# Reading a nanobody interface on PqqD

A tyrosine stands at the start of a helix in bacterial PqqD, the pyrroloquinoline quinone biosynthesis protein that is our target. Our binder, a 124-residue nanobody, gathers several side chains around its ring. All structures here are models, and every shift in binding is a computed prediction that no measurement has confirmed.

Target sequence: MLNKKLKLSPSVLKRFEPSVGYCFYNARNKACINTDYTSGTIVAALDGTLSVKEVLDILLENNKDVSSETLKEKLVNIFETLLKEEFLDEID

Starting nanobody: QVQLQESGGGLVQAGGSLRLSCATSTHISSGDDMAWFRQAPGKEREFVAVLIRLLGKTDYANSVKNRFTISRDNAKNTVYLQMNSLKPEDTAVYYCAAGDPLTISRGPQGPINWGQGTQVTVSS

Predicted structure:
Amino acid sequence: MLNKKLKLSPSVLKRFEPSVGYCFYNARNKACINTDYTSGTIVAALDGTLSVKEVLDILLENNKDVSSETLKEKLVNIFETLLKEEFLDEID
Amino acid sequence: QVQLQESGGGLVQAGGSLRLSCATSTHISSGDDMAWFRQAPGKEREFVAVLIRLLGKTDYANSVKNRFTISRDNAKNTVYLQMNSLKPEDTAVYYCAAGDPLTISRGPQGPINWGQGTQVTVSS
Repeated sequence: MLNKKLKLSPSVLKRFEPSVGYCFYNARNKACINTDYTSGTIVAALDGTLSVKEVLDILLENNKDVSSETLKEKLVNIFETLLKEEFLDEID
Repeated sequence: QVQLQESGGGLVQAGGSLRLSCATSTHISSGDDMAWFRQAPGKEREFVAVLIRLLGKTDYANSVKNRFTISRDNAKNTVYLQMNSLKPEDTAVYYCAAGDPLTISRGPQGPINWGQGTQVTVSS
């Protein structure tokens, strides 16, 4: 997972719904998911230029008081789920 | 269960300022998303501001941009809403909310826990 470069799939439509978070709809498979504000902002900006490790390192560098293992576990879990359901595409 | 407690509401004249505070009774981890909403009588609850802690980003409703500022005191696990240049239309009950970051859901998702609210009244 950490070496993967991820991109938001072109089939995905995104909306910011403040009382819910970010809402994503995948037109390819008709799947819908909602995310919190943090995840939604990250996912919406994924363009394949950064690896998962680079995203994690950016978060950790700016949040030195957050457990690195907890943040890694949550981030990897979200990206694995989004890859499996085709919201994200792997570039490498 | 996380308990959210707003304070700092009150009566203020138009053009004045207030600072609302929101404290939690449990660990708000350093990563939590924090938001403010408000509800005026006879209207739906509306978004005011959000602090996306892990990204260092804030966002605001257009009606409050450049007048309100959301901020956090990491040492006190407290979120603030600084409200300047207050208008009568800012009169509402203000709610803080806390969300667990890096979460997905198949159902409705937003701030996990809501506070009890604090009344802000702006007189002309």

Numbering runs sequentially along each chain and follows no antibody scheme. The tyrosine is target Y37, and it and neighboring T38 face the binder's CDR1 and CDR2 loops. CDR3 runs along the backbone of target N34 to D36 and extends side chains toward the helical residues L71, K74, I78 and T81. Binder framework residues F37 and F47 cover target P18.

Each mutant is built on the running best, initially the starting nanobody, and compared with it. All changes are to the binder.

## L54→N

With L54→N, predicted binding is much weaker. The CDR2 leucine rests against target T38 and N63. Asparagine keeps these contacts and adds hydrogen bonds to both residues. Those bonds probably fail to repay the cost of stripping water from an amide and giving up leucine's nonpolar surface.

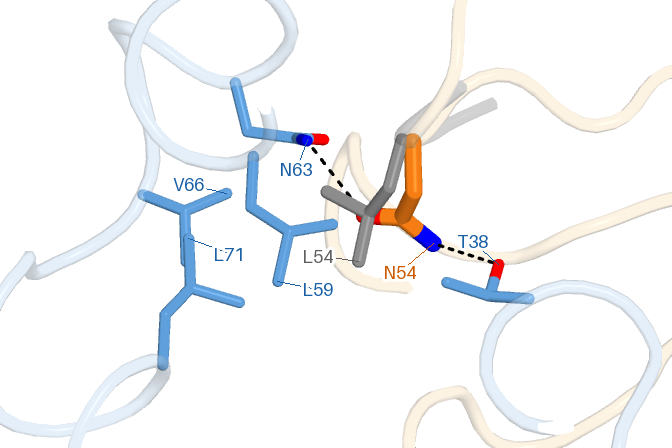
L54→N near target T38, N63 and L71, with the old side chain in gray, the new in orange and target residues in blue. Dashes in these pictures mark polar contacts in a single prediction; the text follows the consensus of the predictions, so the two can differ.

## L102→R/G110→R

The CDR3 pair L102→R/G110→R is predicted to be severely damaging. Binder L102 normally lies against target T38, L71, K74 and L75, while G110 skims target V20. The mutant cannot be placed reliably, so its contacts are unknown. Either arginine could crowd the interface, and the one at 102 would bring charge into largely nonpolar surroundings.

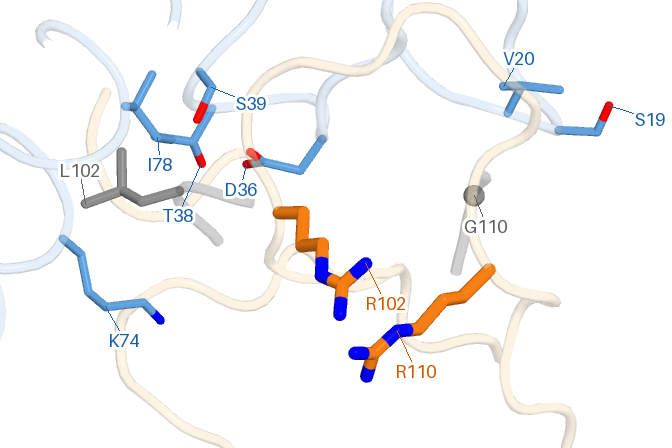
L102→R/G110→R laid onto the earlier design's pose, near target V20, D36, T38 and K74.

## T103→V/S105→G

Predicted binding is stronger with T103→V/S105→G, which becomes the running best. Both CDR3 positions keep their backbone hydrogen bonds, to target D36 and N34 respectively, and valine adds side-chain contact with D36. Binder L102, I104 and P108 now reach target I78, L82 and V20 respectively, although the salt bridge from binder D100 to target K74 goes. The loop may be seating more closely, but neither change can claim the credit alone.

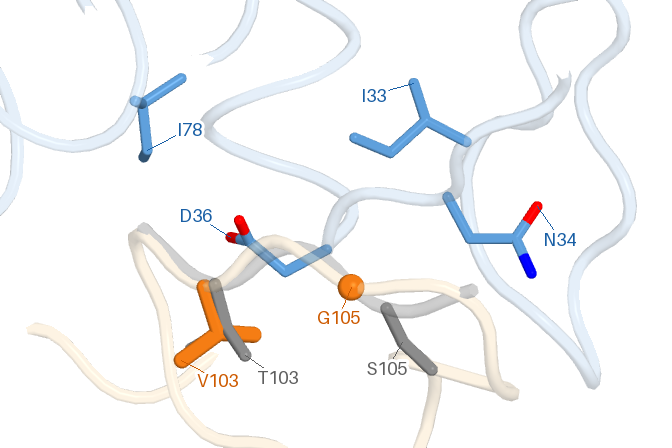
T103→V/S105→G beside target I33, N34 and D36.

## G105→V/G107→S

G105→V/G107→S is computed to be unfavorable. Valine adds contacts with target V20, N34 and T35, but position 107 loses its backbone hydrogen bond to N34. Binder L102 and I104 also slip from target I78 and T35. Glycine permits backbone shapes that other residues resist, which may matter in this stretch of CDR3.

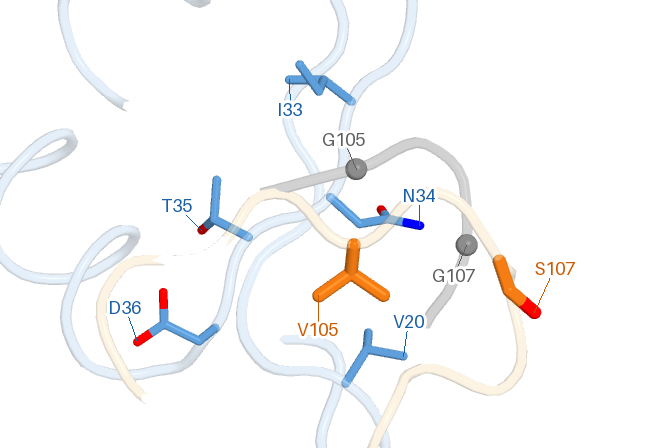
G105→V/G107→S near target V20, N34 and T35.

## V103→T/Q109→R

V103→T/Q109→R leaves predicted binding about the same, and the running best stays. Threonine gives up valine's side-chain contact with target D36 but preserves the backbone bonds. Arginine, like glutamine, bonds through its backbone to target V20 and lies against N34 and T35. The main chain seems to do much of the work at both CDR3 positions.

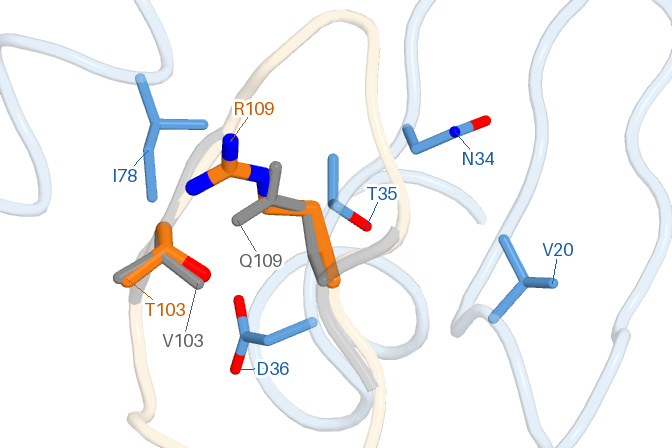
V103→T/Q109→R with target V20, N34, T35 and D36.

## I52→H

By the model, I52→H makes the nanobody less likely to bind. This CDR2 isoleucine touches both target Y37 and T38, whereas histidine keeps only Y37. Binder L102 also trades its contact with T38 for target S39. A rigid ring may fit poorly here, disturbing the packing around T38.

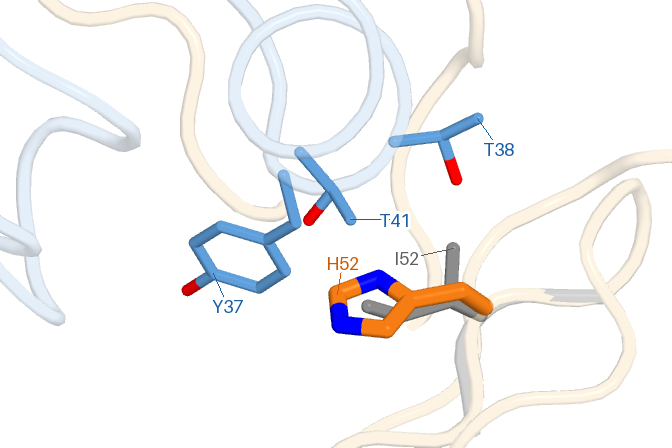
I52→H beside target Y37, T38 and T41.

## Q109→R

On its own, Q109→R is predicted to be tolerated, with no gain to carry forward. The backbone bond to target V20 and the contacts with N34 and T35 all persist. This also suggests that the earlier pairing with V103→T was not hiding two large, opposing effects.

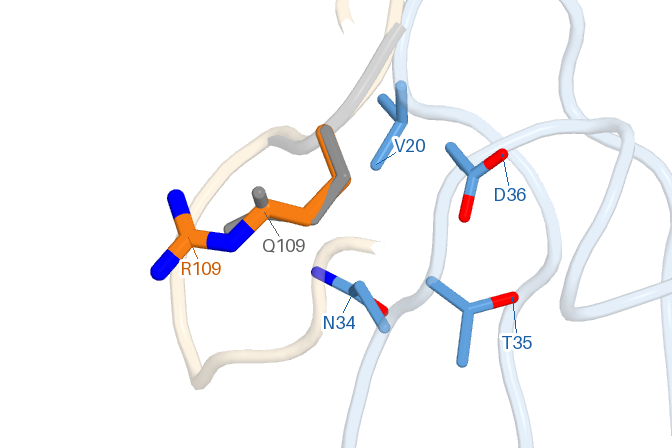
Q109→R near target V20, N34 and T35.

## L54→V/G110→S

Predicted binding falls sharply with L54→V/G110→S. In the running best, binder L54 meets target T38 and N63, and G110 forms a backbone hydrogen bond with target V20. No dependable pose emerges for the mutant. Valine may be too short, or serine may strain the CDR3 backbone, and we cannot separate the two.

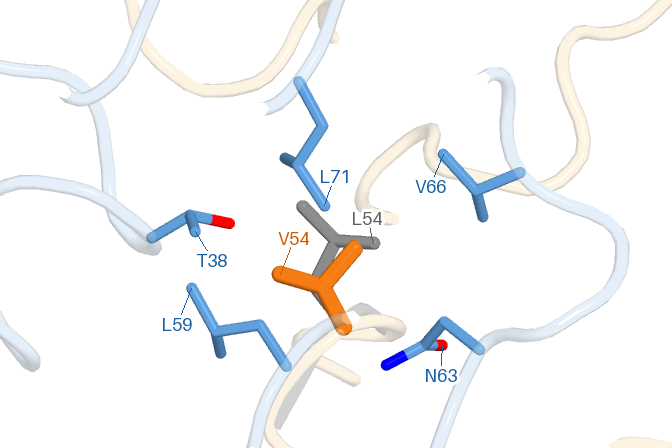
L54→V among target T38, N63, V66 and L71.

## L54→F/I104→M

The model rates L54→F/I104→M as unfavorable. Phenylalanine keeps leucine's contacts and extends to target V66 and L71, while binder L55 loses target T38. In CDR3, methionine touches the same residues as isoleucine: target I33, T35, I78, T81 and L82. The ring may displace its neighbor, or the flexible methionine may cost more to immobilize.

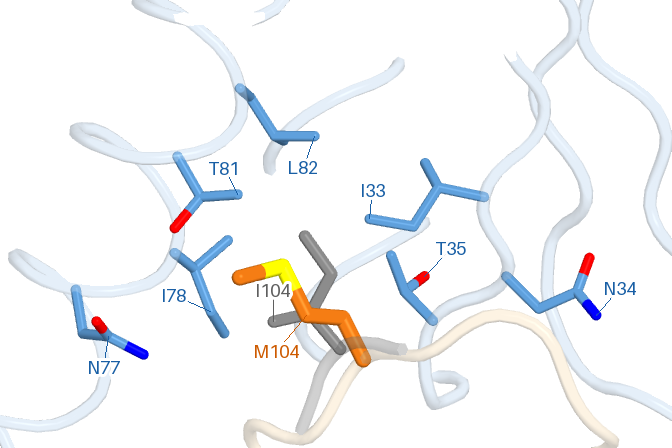
I104→M against target I33, T35, I78, T81 and L82.

## D33→I/I52→S

D33→I/I52→S is predicted to be advantageous and becomes the running best. In CDR1, binder D33 hydrogen-bonds to target T38 but sits close to the like charge of target D36. Isoleucine removes that charge and lies against D36, Y37 and T38. Serine at 52 stays against Y37 and now supplies a hydrogen bond to T38. Binder V50 and D59 also gain contact with target F16 and Y37 respectively. Relief of repulsion is a plausible explanation, though the changes are tested only together.

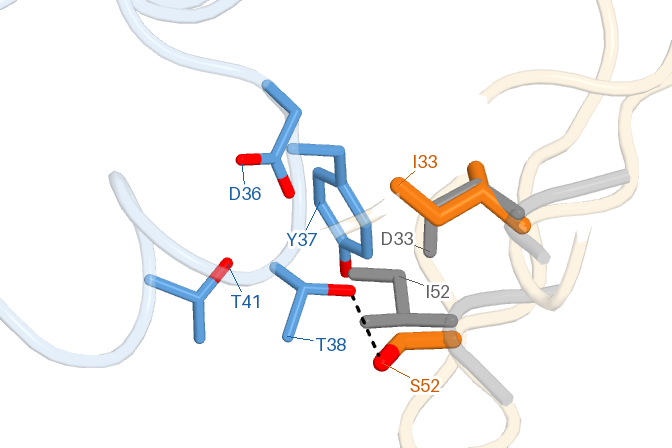
D33→I/I52→S around target D36, Y37 and T38.

## V103→T/P111→T

For V103→T/P111→T, predicted binding is weaker. Position 103 again loses its side-chain contact with target D36, position 111 loses its light touch on target P18, and binder G110 no longer bonds to target V20. Since T103 was tolerated in an earlier background, suspicion falls on losing the proline, which may brace CDR3.

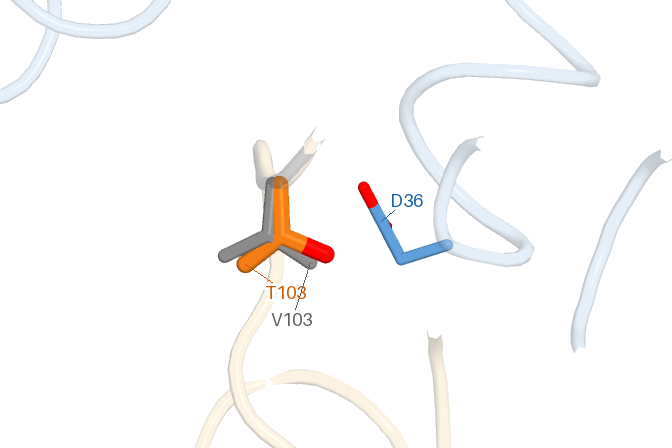
V103→T beside target D36.

## R106→K

R106→K makes little difference to predicted binding and is not kept. The CDR3 arginine forms a salt bridge with target E85 and a hydrogen bond to the backbone of target C32. Lysine loses both, retaining the bond from its own backbone to target N34. The lost interactions may be worth little because water competes for them.

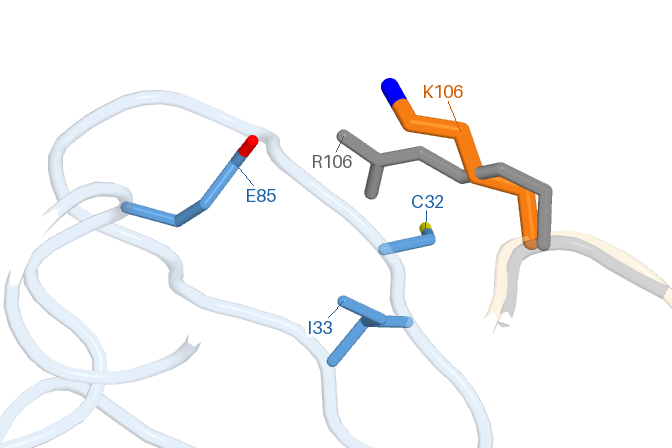
R106→K near target C32, I33 and E85.

## R53→G/L54→R

R53→G/L54→R leaves the nanobody far less likely to bind, by the model. Beforehand, binder R53 only grazes target N63, while L54 sits against T38 and N63. The mutant's position is too uncertain to assign contacts. Placing a charge where leucine sat could be costly, and glycine could loosen CDR2.

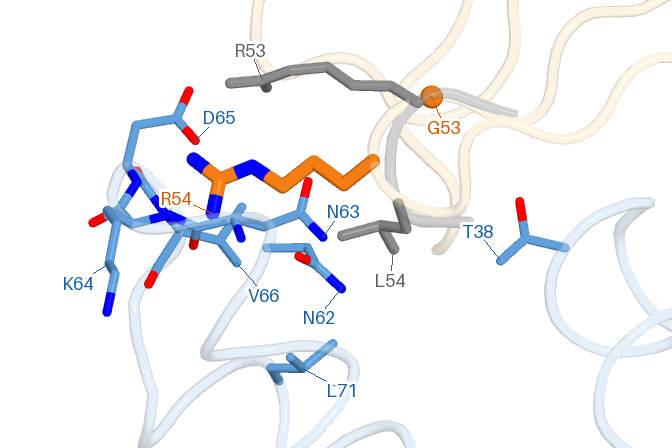
R53→G/L54→R laid onto the earlier design's pose, near target T38, N63, D65 and L71.

## P101→G/G110→D

Weaker binding is predicted for P101→G/G110→D. Position 101 has only faint contacts before and after, but aspartate at 110 loses the backbone bond to target V20. Binder D32 now approaches the like charge of target D36, and binder F37 and V50 lose target P18 and F16. Exchanging a rigid proline and a flexible glycine for other residues may reshape CDR3 and shift the whole nanobody.

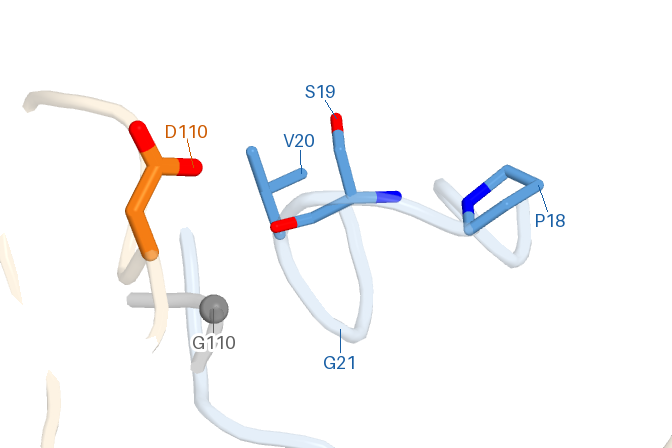
G110→D beside target P18, S19, V20 and G21.

## T58→Y

T58→Y is computed to be highly unfavorable. The CDR2 threonine merely brushes target Y37, and tyrosine finds no lasting partner. Binder V50, D59 and V103 lose their respective contacts with target F16, Y37 and D36. The effect is presumably indirect, and the contacts do not explain its size.

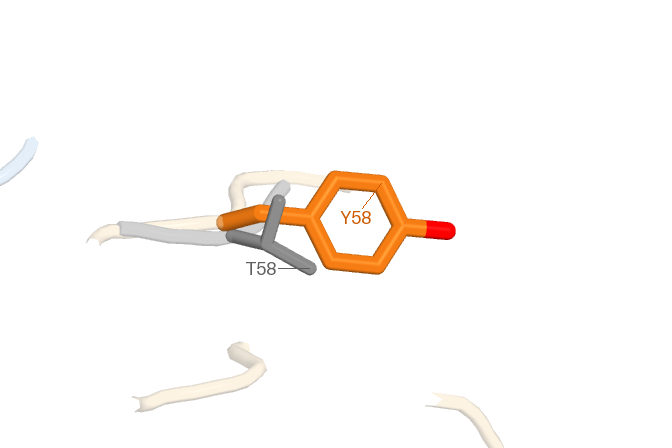
T58→Y with the old binder laid onto the new pose and no target residue close enough to draw.

## G99→R

Predicted binding is stronger with G99→R, and this mutant becomes the running best. The CDR3 glycine has no consistent target contact, and arginine makes only a marginal one with target D36. Binder P101 settles against target T38. Positive charge near the aspartate may help, as may a firmer loop, but no salt bridge appears.

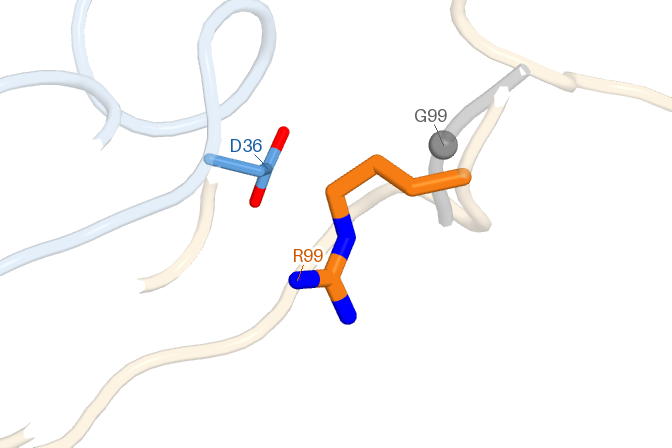
G99→R near target D36.

## G107→T

The model treats G107→T as neutral, so glycine stays. The backbone bond to target N34 disappears, and binder F37, F47 and V50 shift from target P18 and F16 toward V20. This tolerance suggests that the bond is dispensable, and that valine at 105 may have been the greater problem in G105→V/G107→S.

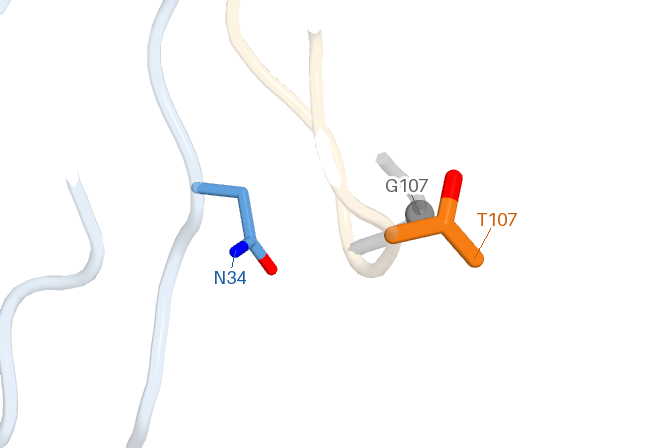
G107→T beside target N34.

## L54→M/G105→E

L54→M/G105→E is predicted to be damaging. Methionine keeps leucine's contacts and reaches target L71, which binder L102 loses. Glutamate preserves the backbone bond to target N34, but binder V103 and I104 lose target D36 and T35. Methionine may compete with L102 for space, or glutamate may unseat CDR3.

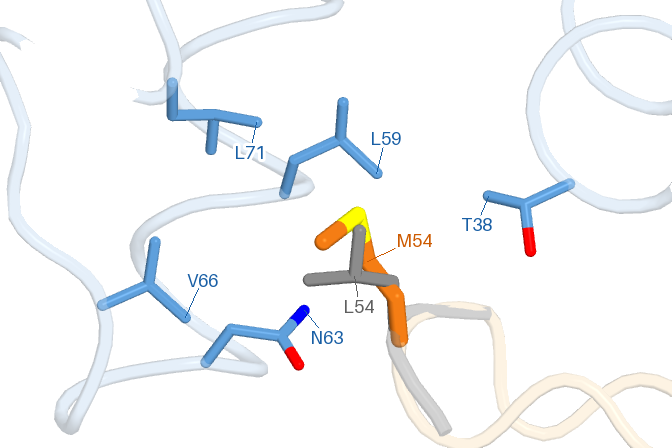
L54→M among target T38, N63, V66 and L71.

## I104→T/R106→Y

With I104→T/R106→Y, predicted binding weakens. Threonine gains a hydrogen bond to the backbone of target N34 and keeps I78 and T81, but loses I33, T35 and L82. Tyrosine gives up all of arginine's polar interactions. Because R106→K lost the salt bridge harmlessly, reduced nonpolar contact at 104 is a likely cause, though tyrosine may contribute.

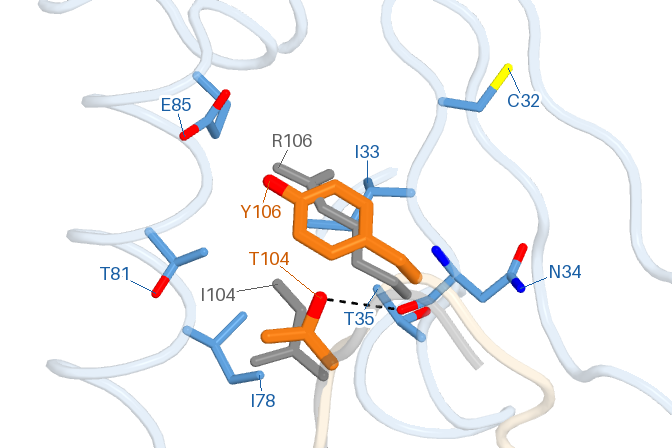
I104→T/R106→Y near target C32, I33, T35, I78, T81 and E85.

## The resulting nanobody

The best design overall carries D33→I/I52→S/G99→R/T103→V/S105→G. Its predicted binding is much stronger than that of the starting nanobody, and its interface is modelled with confidence.

Final sequence: QVQLQESGGGLVQAGGSLRLSCATSTHISSGDIMAWFRQAPGKEREFVAVLSRLLGKTDYANSVKNRFTISRDNAKNTVYLQMNSLKPEDTAVYYCAARDPLVIGRGPQGPINWGQGTQVTVSS

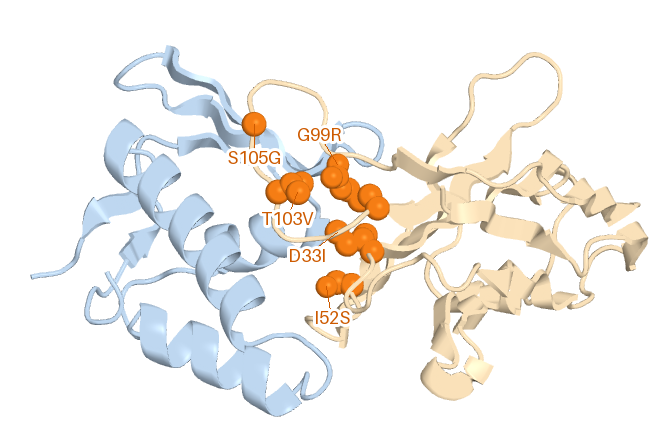
The whole final complex, with the target in pale blue, the binder in pale orange and side chains that differ from the start as orange spheres.

## What this target wants

The predictions favor nonpolar side chains against the target's helices. Binder L102 meets target L71, K74 and I78, I104 covers target I33, T35, I78, T81 and L82, and L54 sits at target T38 and N63. Every mutant replacing one of these fares worse, though only L54→N isolates the effect.

Around target D36, Y37 and T38, the model prefers isoleucine at binder 33 together with a small hydrogen-bonding serine at 52, and arginine at 99. Acidic side chains near D36 and histidine at 52 look best avoided.

CDR3 is modelled as holding target D36, N34 and V20 largely through backbone bonds. The predictions favor keeping glycine at binder 105 and 110 and proline at 101 and 111, all on evidence from paired changes. Binder positions 103, 106, 107 and 109 accept some variation, while tyrosine at 58 is strongly disfavored. Extra contacts alone do not ensure stronger predicted binding, particularly when neighboring residues lose theirs.